Designing a minibinder against V-type ATP synthase subunit F

The target is subunit F of a V-type ATP synthase, part of the central stalk of this rotary enzyme. The site is a largely hydrophobic surface formed by helices, strands and the loops between them, and the binder is a helical protein of 67 residues.

Target sequence: MIVLGNRDFATGMLLAGVKKSFVFENRENAVEVLREIPRDEFIIANASVINSVPELEQFSNVVSIPDEVEDFGKIDDLQHIIKSVVGIELEV

Starting binder: PPIEGFSEEEVVRLARRVIREGMMPPPAARGLSYLVELLVNGRLTEEQKEELMKNIREILSRVLRQQ

Predicted complex (target, then binder):
């Protein structure tokens, strides 16, 4: 599994211990990374990166994610807020 | 129990607990949340699921060893 992602996602994956996580800077840097990768490698990339790197179409095993992870952070925040608003009787 | 033997459901439960309990830096937790979403709701092949599961288990093992 390889991550070719924007700075936030790719850096977050490095901090989590994913060793093959590459920060997208430009198409040429991305192409250099892709030269060393098998065409069937599982690649996770942000939608914006896929749009910027048409060479990824040559790979058979690419999965897209949204550019921002806001929904998961917001979902956790919303659950916290909802608990505060509804009186938190379930926290006991 | 060893995480290497965890089912998909057990991996998802553990990952969500790790995220909820703040056991990772926020950028890493956001990234893990996306991997969990891919695992649960993604249109992945079985081979993609297996690879994703392996990587999520490695992340979780690292986090738990640092406790």
């Amino acid at each position: 599994m390889i991550v070719l992602g924007n700075r936030d996602f790719a850096t977050g994956m490095l901090l989590a211990g994913v060793k093959k996580s590459f920060v997208f800077e430009n198409r040429e840097n991305a192409v250099e990374v892709l030269r060393e990768i098998p065409r069937d490698e599982f690649i996770i990339a942000n939608a914006s990166v896929i749009n910027s790197v048409p060479e990824l179409e040559q790979f058979s095993n690419v999965v897209s994610i949204p550019d921002e992870v806001e929904d998961f952070g917001k979902i956790d925040d919303l659950q916290h807020i909802i608990k505060s608003v509804v009186g938190i009787e379930l926290e006991v | 129990p060893p995480i290497e033997g965890f089912s998909e459901e057990e991996v998802v439960r553990l990952a969500r607990r790790v995220i909820r309990e703040g056991m990772m830096p926020p950028p890493a937790a956001r990234g893990l949340s996306y991997l969990v979403e891919l695992l649960v709701n993604g249109r992945l092949t079985e081979e993609q699921k297996e690879e994703l599961m392996k990587n999520i288990r490695e992340i979780l093992s690292r986090v738990l060893r640092q406790q």

At the start, the binder's second helix lies against target F9, M13, L15 and A16 and reaches across to I44, V63 and I65. Its third helix meets target M1, V18, F42 and N61. All structures and outcomes here come from computation, so they are plausible predictions that no measurement has verified. Every edit is made in the binder, and each variant is compared with the reference, meaning the best design so far.

After R62A, the predicted affinity for the target is about the same. The arginine, in the third helix, rests on target G17, while alanine makes no lasting contact. The binder shifts and its I59 takes over against G17, which may be why the long side chain is not missed. The starting design remains the reference.

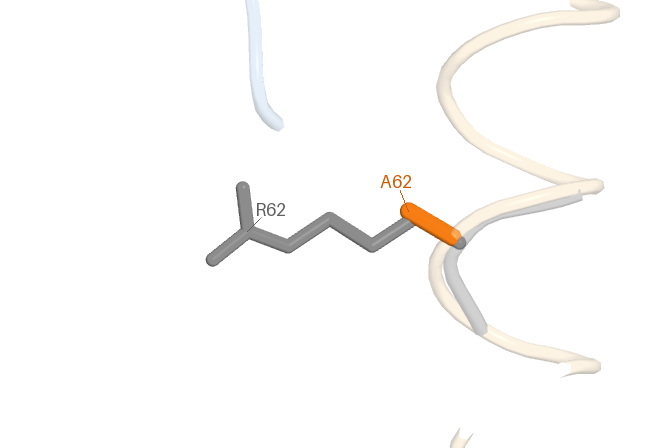
R62A, with the old binder laid onto the new pose and no target residue near enough to draw; close-ups show old side chains in gray, new ones in orange and target residues in blue. The close-ups each come from a single predicted structure, whose polar contacts are dashed; the text follows the consensus of the predictions, so the two can differ.

After E51M, the modelled binder holds on about as tightly as the reference does. In the third helix, the glutamate hydrogen-bonds to the backbone of target M1 and packs against M1 and F42, but sits near the like charge of target E41. Methionine keeps only the F42 contact. Losing a hydrogen bond and relieving a repulsion may cancel out, and the edit is not kept.

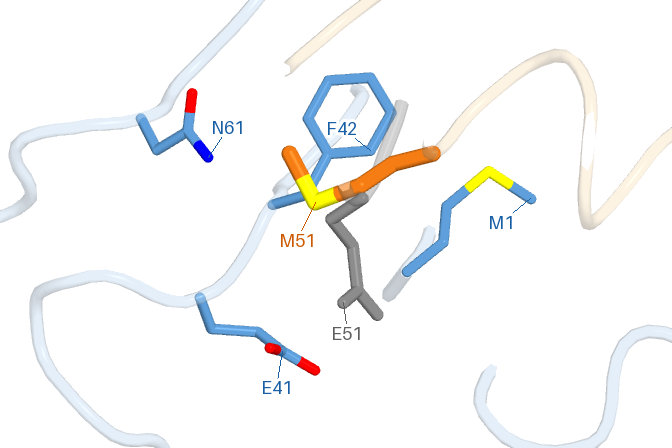
E51M with target M1, E41, F42 and N61.

With L38E and L52H in place, the binder is predicted to underperform the reference. Its L38, in the second helix, covers target I44, V63 and I65, and glutamate gives up all three. Histidine at 52, in the third helix, meets target V63, but the binder now sits in a different pose. Putting a charge against a greasy patch is a likely cost, though the two edits cannot be separated.

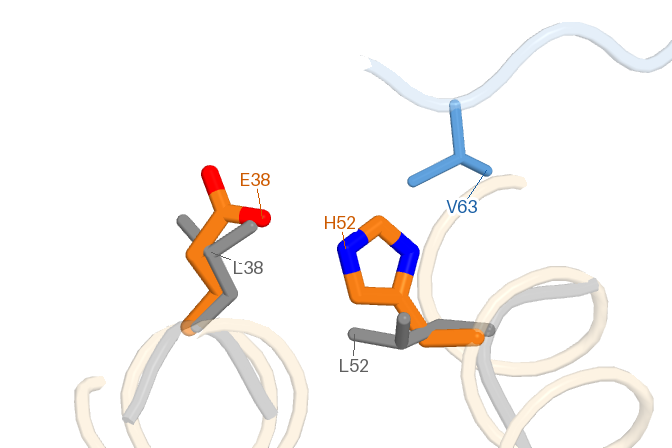
L38E and L52H with target V63, the old binder laid onto the new pose.

After G31Q and Q48D, the computed affinity is lower. The second-helix glycine only grazes target F9 and M13, whereas glutamine presses on both and on G12. Aspartate at 48, in the third helix, preserves the contact with target F42 and the hydrogen bond to N61. The pose moves, so the added bulk at 31 may be nudging the helix out of place, although the new charge could also matter.

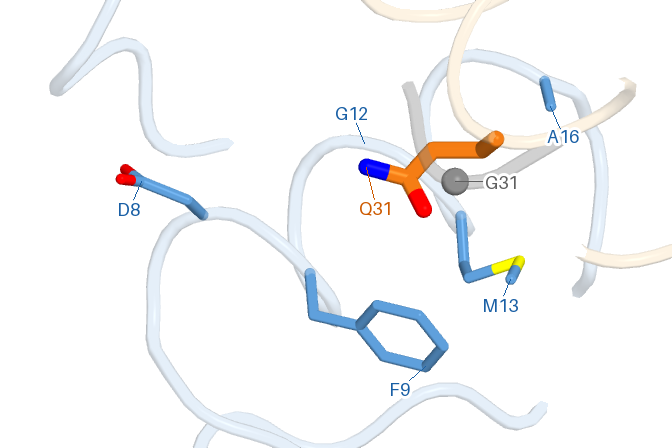
G31Q with target D8, F9, G12, M13 and A16.

After S33W and Q48H, the binder is expected to grip about as tightly as the reference. The second-helix serine has no steady partner, while tryptophan reaches target V69, F72, L78, Q79 and I82. Histidine at 48 stays against target F42 and N61 but loses the hydrogen bond. One edit may offset the other, or the extra contacts may be worth little. Neither is carried forward.

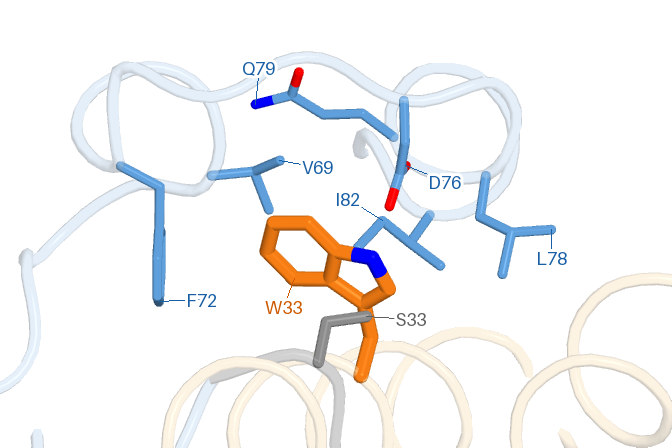
S33W with target V69, F72, D76, L78, Q79 and I82.

With L35N in place, the binder appears to fall short of the reference in the model. Both side chains touch target M13 from the second helix, but asparagine brings a polar amide to a hydrophobic neighbour. The pose shifts, binder M24 and A28 leave target A16, and binder Y34 leaves target I65. Leucine probably helps seat the whole helix.

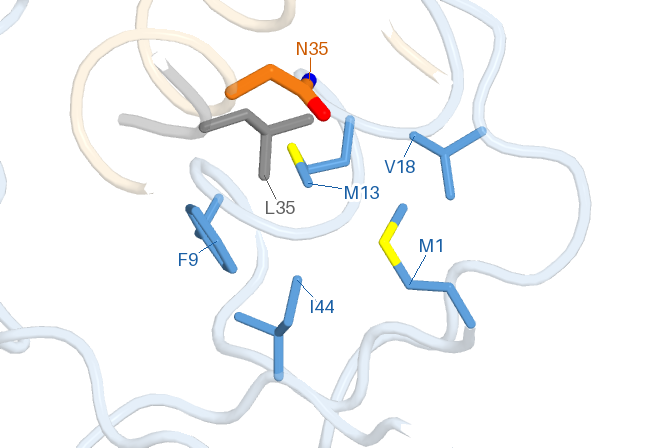
L35N with target M1, F9, M13, V18 and I44.

After S33F, the predicted affinity is higher. Where serine holds nothing, phenylalanine lies against target V69, F72, L78, Q79 and I82, and binder I19 also comes to rest on target L78. Covering this mostly hydrophobic patch is the likely benefit. Tryptophan reaches the same residues without a gain, but its extra size or the accompanying Q48H could account for that. The S33F variant becomes the reference.

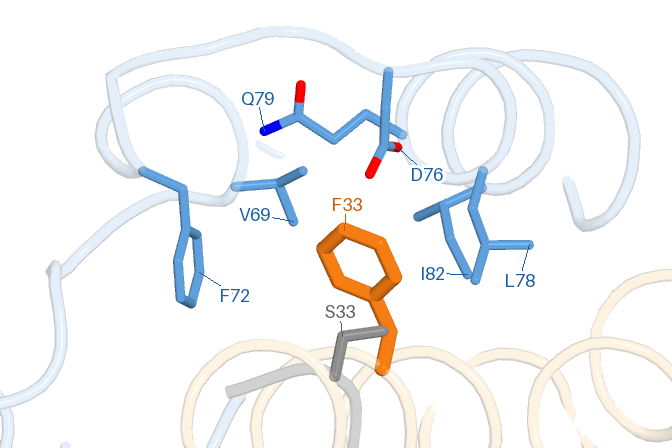
S33F with target V69, F72, D76, L78, Q79 and I82.

After L44F, the modelled binder holds on far more loosely than the reference does. This leucine sits in the loop between the second and third helices and touches target V63. Phenylalanine keeps that contact and adds target F42, but the binder moves: its P27, A28 and Y34 lose target L15, A16 and I65, respectively. The ring seems too bulky to fit without disturbing distant contacts.

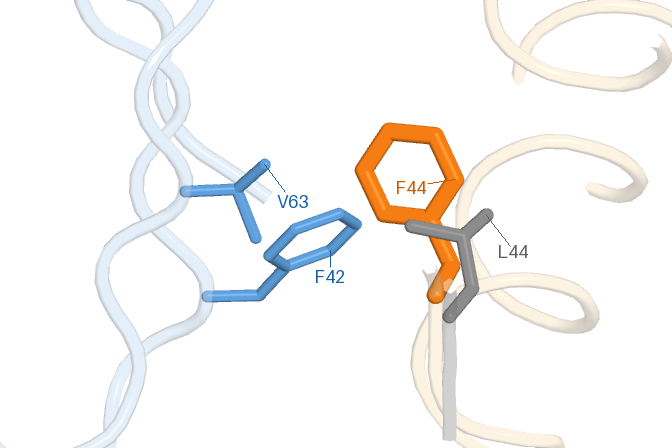
L44F with target F42 and V63.

With L32F in place, the binder is predicted to do worse than the reference. The second-helix leucine just brushes target M13, and phenylalanine finds no stable partner. So small a change in contacts does not explain the drop.

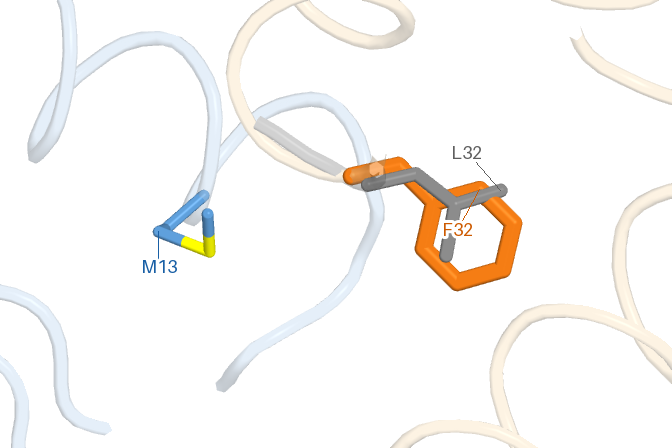
L32F with target M13.

After R16T, the expected affinity is essentially unchanged. From the first helix, arginine leans on target L78, while threonine touches I82 instead. The pose adjusts and binder E37 picks up target I81. These peripheral contacts look interchangeable, and the reference stays as it is.

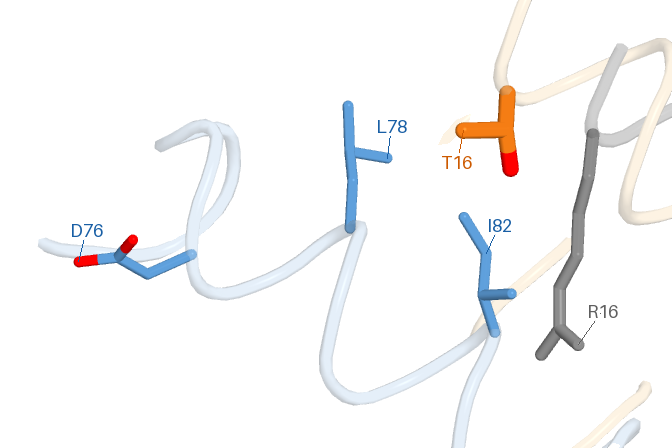
R16T with target D76, L78 and I82.

After P27Q and Y34F, both in the second helix, the binder is predicted to hold on more tightly than the reference. Proline touches target L15, whereas glutamine packs against T11 and G12 and hydrogen-bonds to the backbone of D8, which proline cannot do. Phenylalanine at 34 gives up tyrosine's hydrogen bond to the backbone of target V69, keeps F9, I65, V69 and F72, and adds D67 and E68. Salt bridges also form from binder R20 to target D77 and from binder R30 to target E68. The credit cannot be divided, and both edits enter the reference.

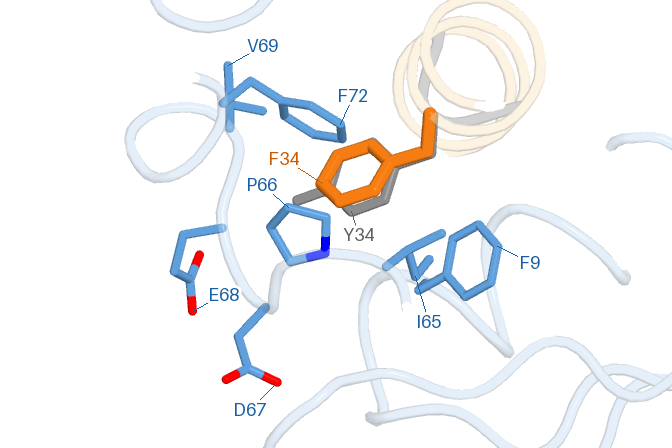
Y34F with target F9, I65, P66, D67, E68, V69 and F72.

With R30K and I59P in place, the modelled binder falls far behind the reference. In the second helix, lysine trades arginine's salt bridge with target E68 for one with D8, and binder Q27 loses its hydrogen bond to the D8 backbone. Proline at 59 keeps target A16 but drops V18, and it may distort the third helix because it has no backbone hydrogen to donate. Either edit could be responsible.

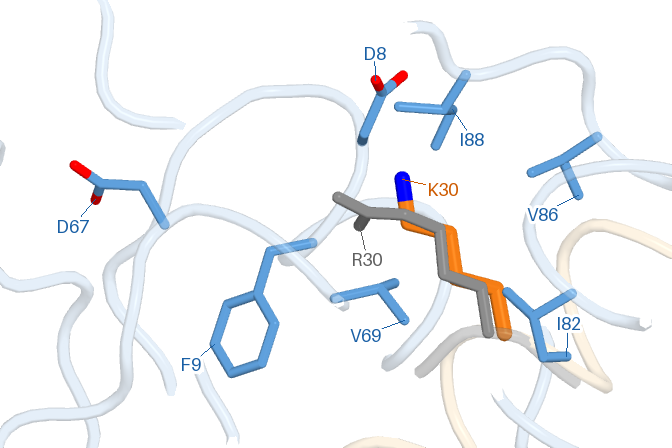
R30K with target D8, F9, D67, V69, I82, V86 and I88.

After E37N, the computed affinity is about the same. Both side chains touch target F72 from the second helix, and asparagine removes a negative charge near target D76. Binder R16 gains a salt bridge with target D77, but binder Q27 loses its bond to the target's backbone. The changes seem to balance, and the edit is left behind.

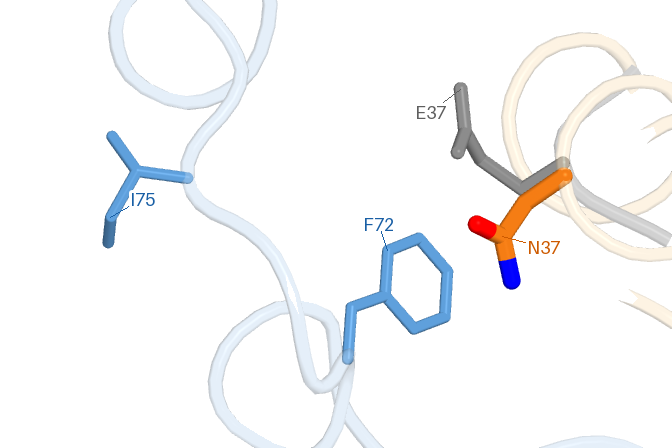
E37N with target F72 and I75.

After R20W and F33W, the binder is expected to hold on more loosely than the reference. Tryptophan at 20, in the first helix, exchanges a salt bridge with target D77 for packing on I82, V85 and V86. At 33, the larger ring retains target F72 but loses L78, Q79 and I82 as the pose shifts. Two tryptophans may crowd this patch, though the lost salt bridge could contribute too.

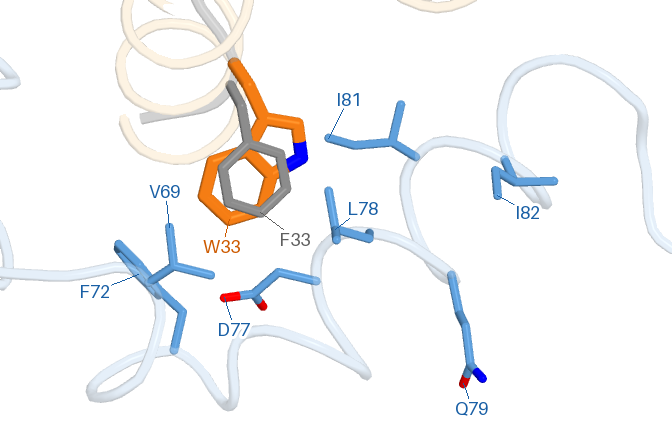
F33W with target V69, F72, D77, L78, Q79, I81 and I82.

With R30I in place, the binder is predicted to underperform the reference by a wide margin. Isoleucine touches target I82 and V86 but cannot replace the salt bridge with E68, and binder Q27 loses its hold on target D8 and G12. This lone edit suggests that a long, positive side chain matters among these acidic residues. Lysine also offers one, but its pairing with I59P leaves open whether it could substitute.

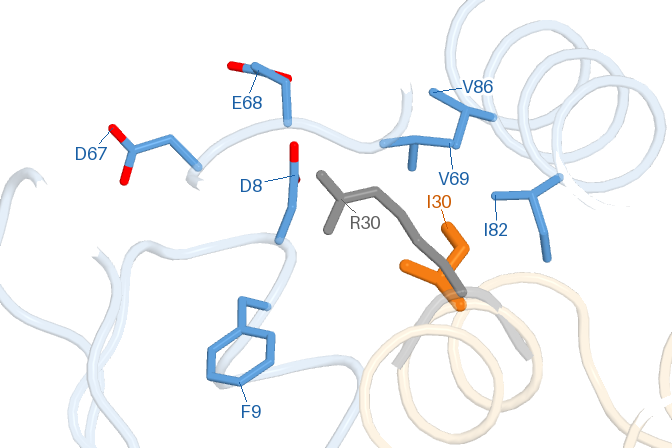
R30I with target D8, F9, D67, E68, V69, I82 and V86.

After L38R and L44Y, the predicted affinity is much lower. Arginine at 38 still reaches target V63 and I65 but loses I44, tyrosine at 44 stays on target V63, and the pose moves. The edits are not separated here, but they echo earlier variants, with a charge facing the hydrophobic strands and a large ring in the binder's loop.

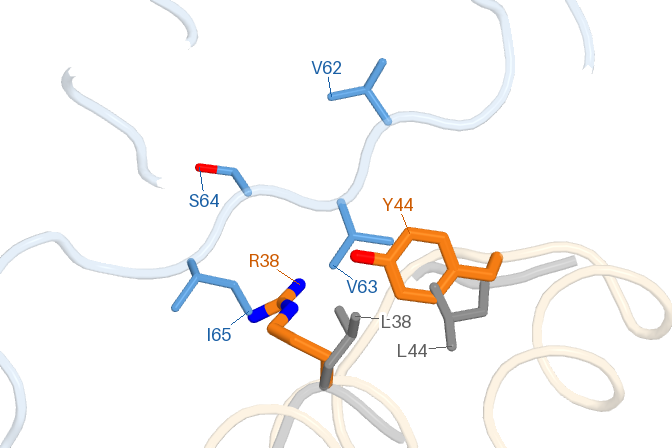
L38R and L44Y with target V62, V63, S64 and I65, the old binder laid onto the new pose.

After F34Q and N55T, the modelled binder grips more tightly than the reference does. Glutamine at 34 touches less than phenylalanine, but keeps target F9, I65 and V69 and adds a hydrogen bond to the backbone of P66. Threonine at 55, in the third helix, packs on target M1 just as asparagine does. Binder Q27 gains another hydrogen bond to target D8, while binder R16 and I19 lose target L78. Well-placed polar bonds may outweigh the lost packing, though neither edit is tested alone. Both are carried into the reference.

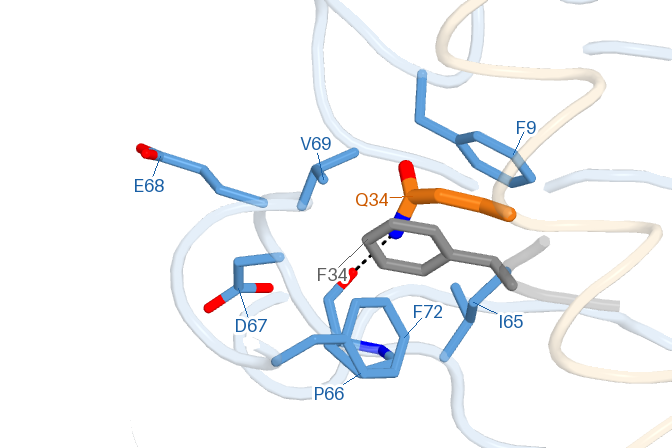
F34Q with target F9, I65, P66, D67, E68, V69 and F72.

With I19L and L52Q in place, the binder appears weaker than the reference in the model. Position 19 has no steady target contact with either side chain, and position 52 only skims target M1, F42 and I44 before and after. Binder Q27 loses its bond to the backbone of target D8, and binder L35 loses target F9. With so little change at the edited positions, the cause may lie in the binder's own packing.

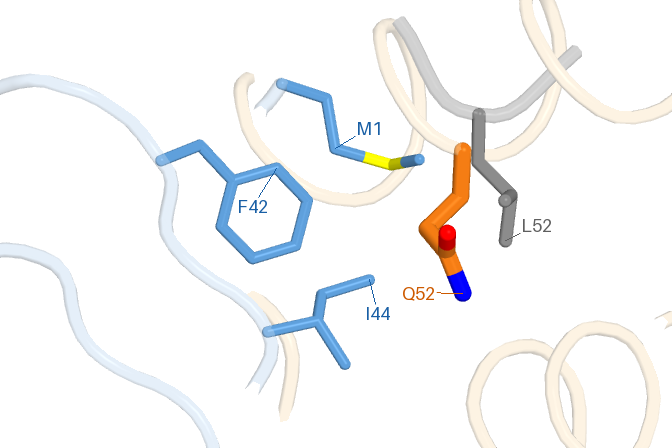
L52Q with target M1, F42 and I44.

After Q27S and Q48Y, the expected affinity is lower. Glutamine at 27 hydrogen-bonds to both the side chain and backbone of target D8 and packs against T11, G12 and L15, whereas the short serine hardly reaches the surface. Tyrosine at 48 keeps target F42 and the hydrogen bond to N61, and adds a bond to the backbone of D40. The loss at 27 is the likelier cause, though it is not isolated.

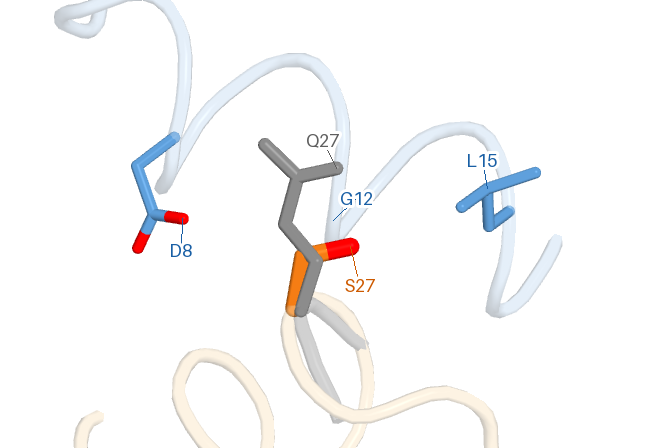
Q27S with target D8, G12 and L15, the old binder laid onto the new pose.

The best design overall is the variant that introduces F34Q and N55T. It differs from the start by P27Q, S33F, Y34Q and N55T, and it is predicted to bind far better, with a confidently modelled interface.

Final binder: PPIEGFSEEEVVRLARRVIREGMMPPQAARGLFQLVELLVNGRLTEEQKEELMKTIREILSRVLRQQ

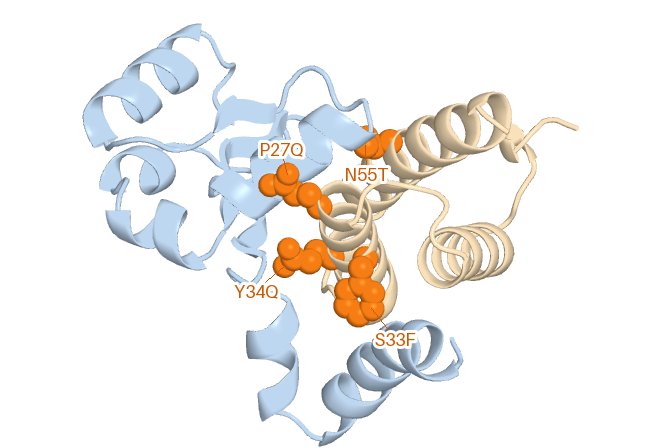
The final complex, with the target in pale blue, the binder in pale orange and the side chains that differ from the start as orange spheres.

For this target, the predictions favor a hydrophobic centre with polar anchors around it, carried mostly by the binder's second helix. Leucines at binder positions 35, 38 and 44 cover target F9, M13, I44 and V63, while binder A28 and I59 meet target A16. Phenylalanine is favored at binder position 33, although in the final model it rests only on target V69.

At the edge, the favored design uses glutamine at 27 to hydrogen-bond to target D8, arginine at 30 to form a salt bridge that ends up on D8 as well, and glutamine at 34 to combine packing with a bond to the backbone of target P66. Binder Q48 and T55 hold the third helix against target F42, N61 and M1. Binder positions 16, 37, 51 and 62 each tolerate the substitution tried.

The predictions argue against polar or charged side chains at binder positions 35 and 38, aromatic rings at 32 and 44, and a hydrophobic replacement for R30. Bulk at 31, a short side chain at 27 and proline at 59 are also suspect, though each appears only alongside another edit. Extra contacts alone are a poor guide, since several larger side chains touch more of the target while the predicted binding weakens.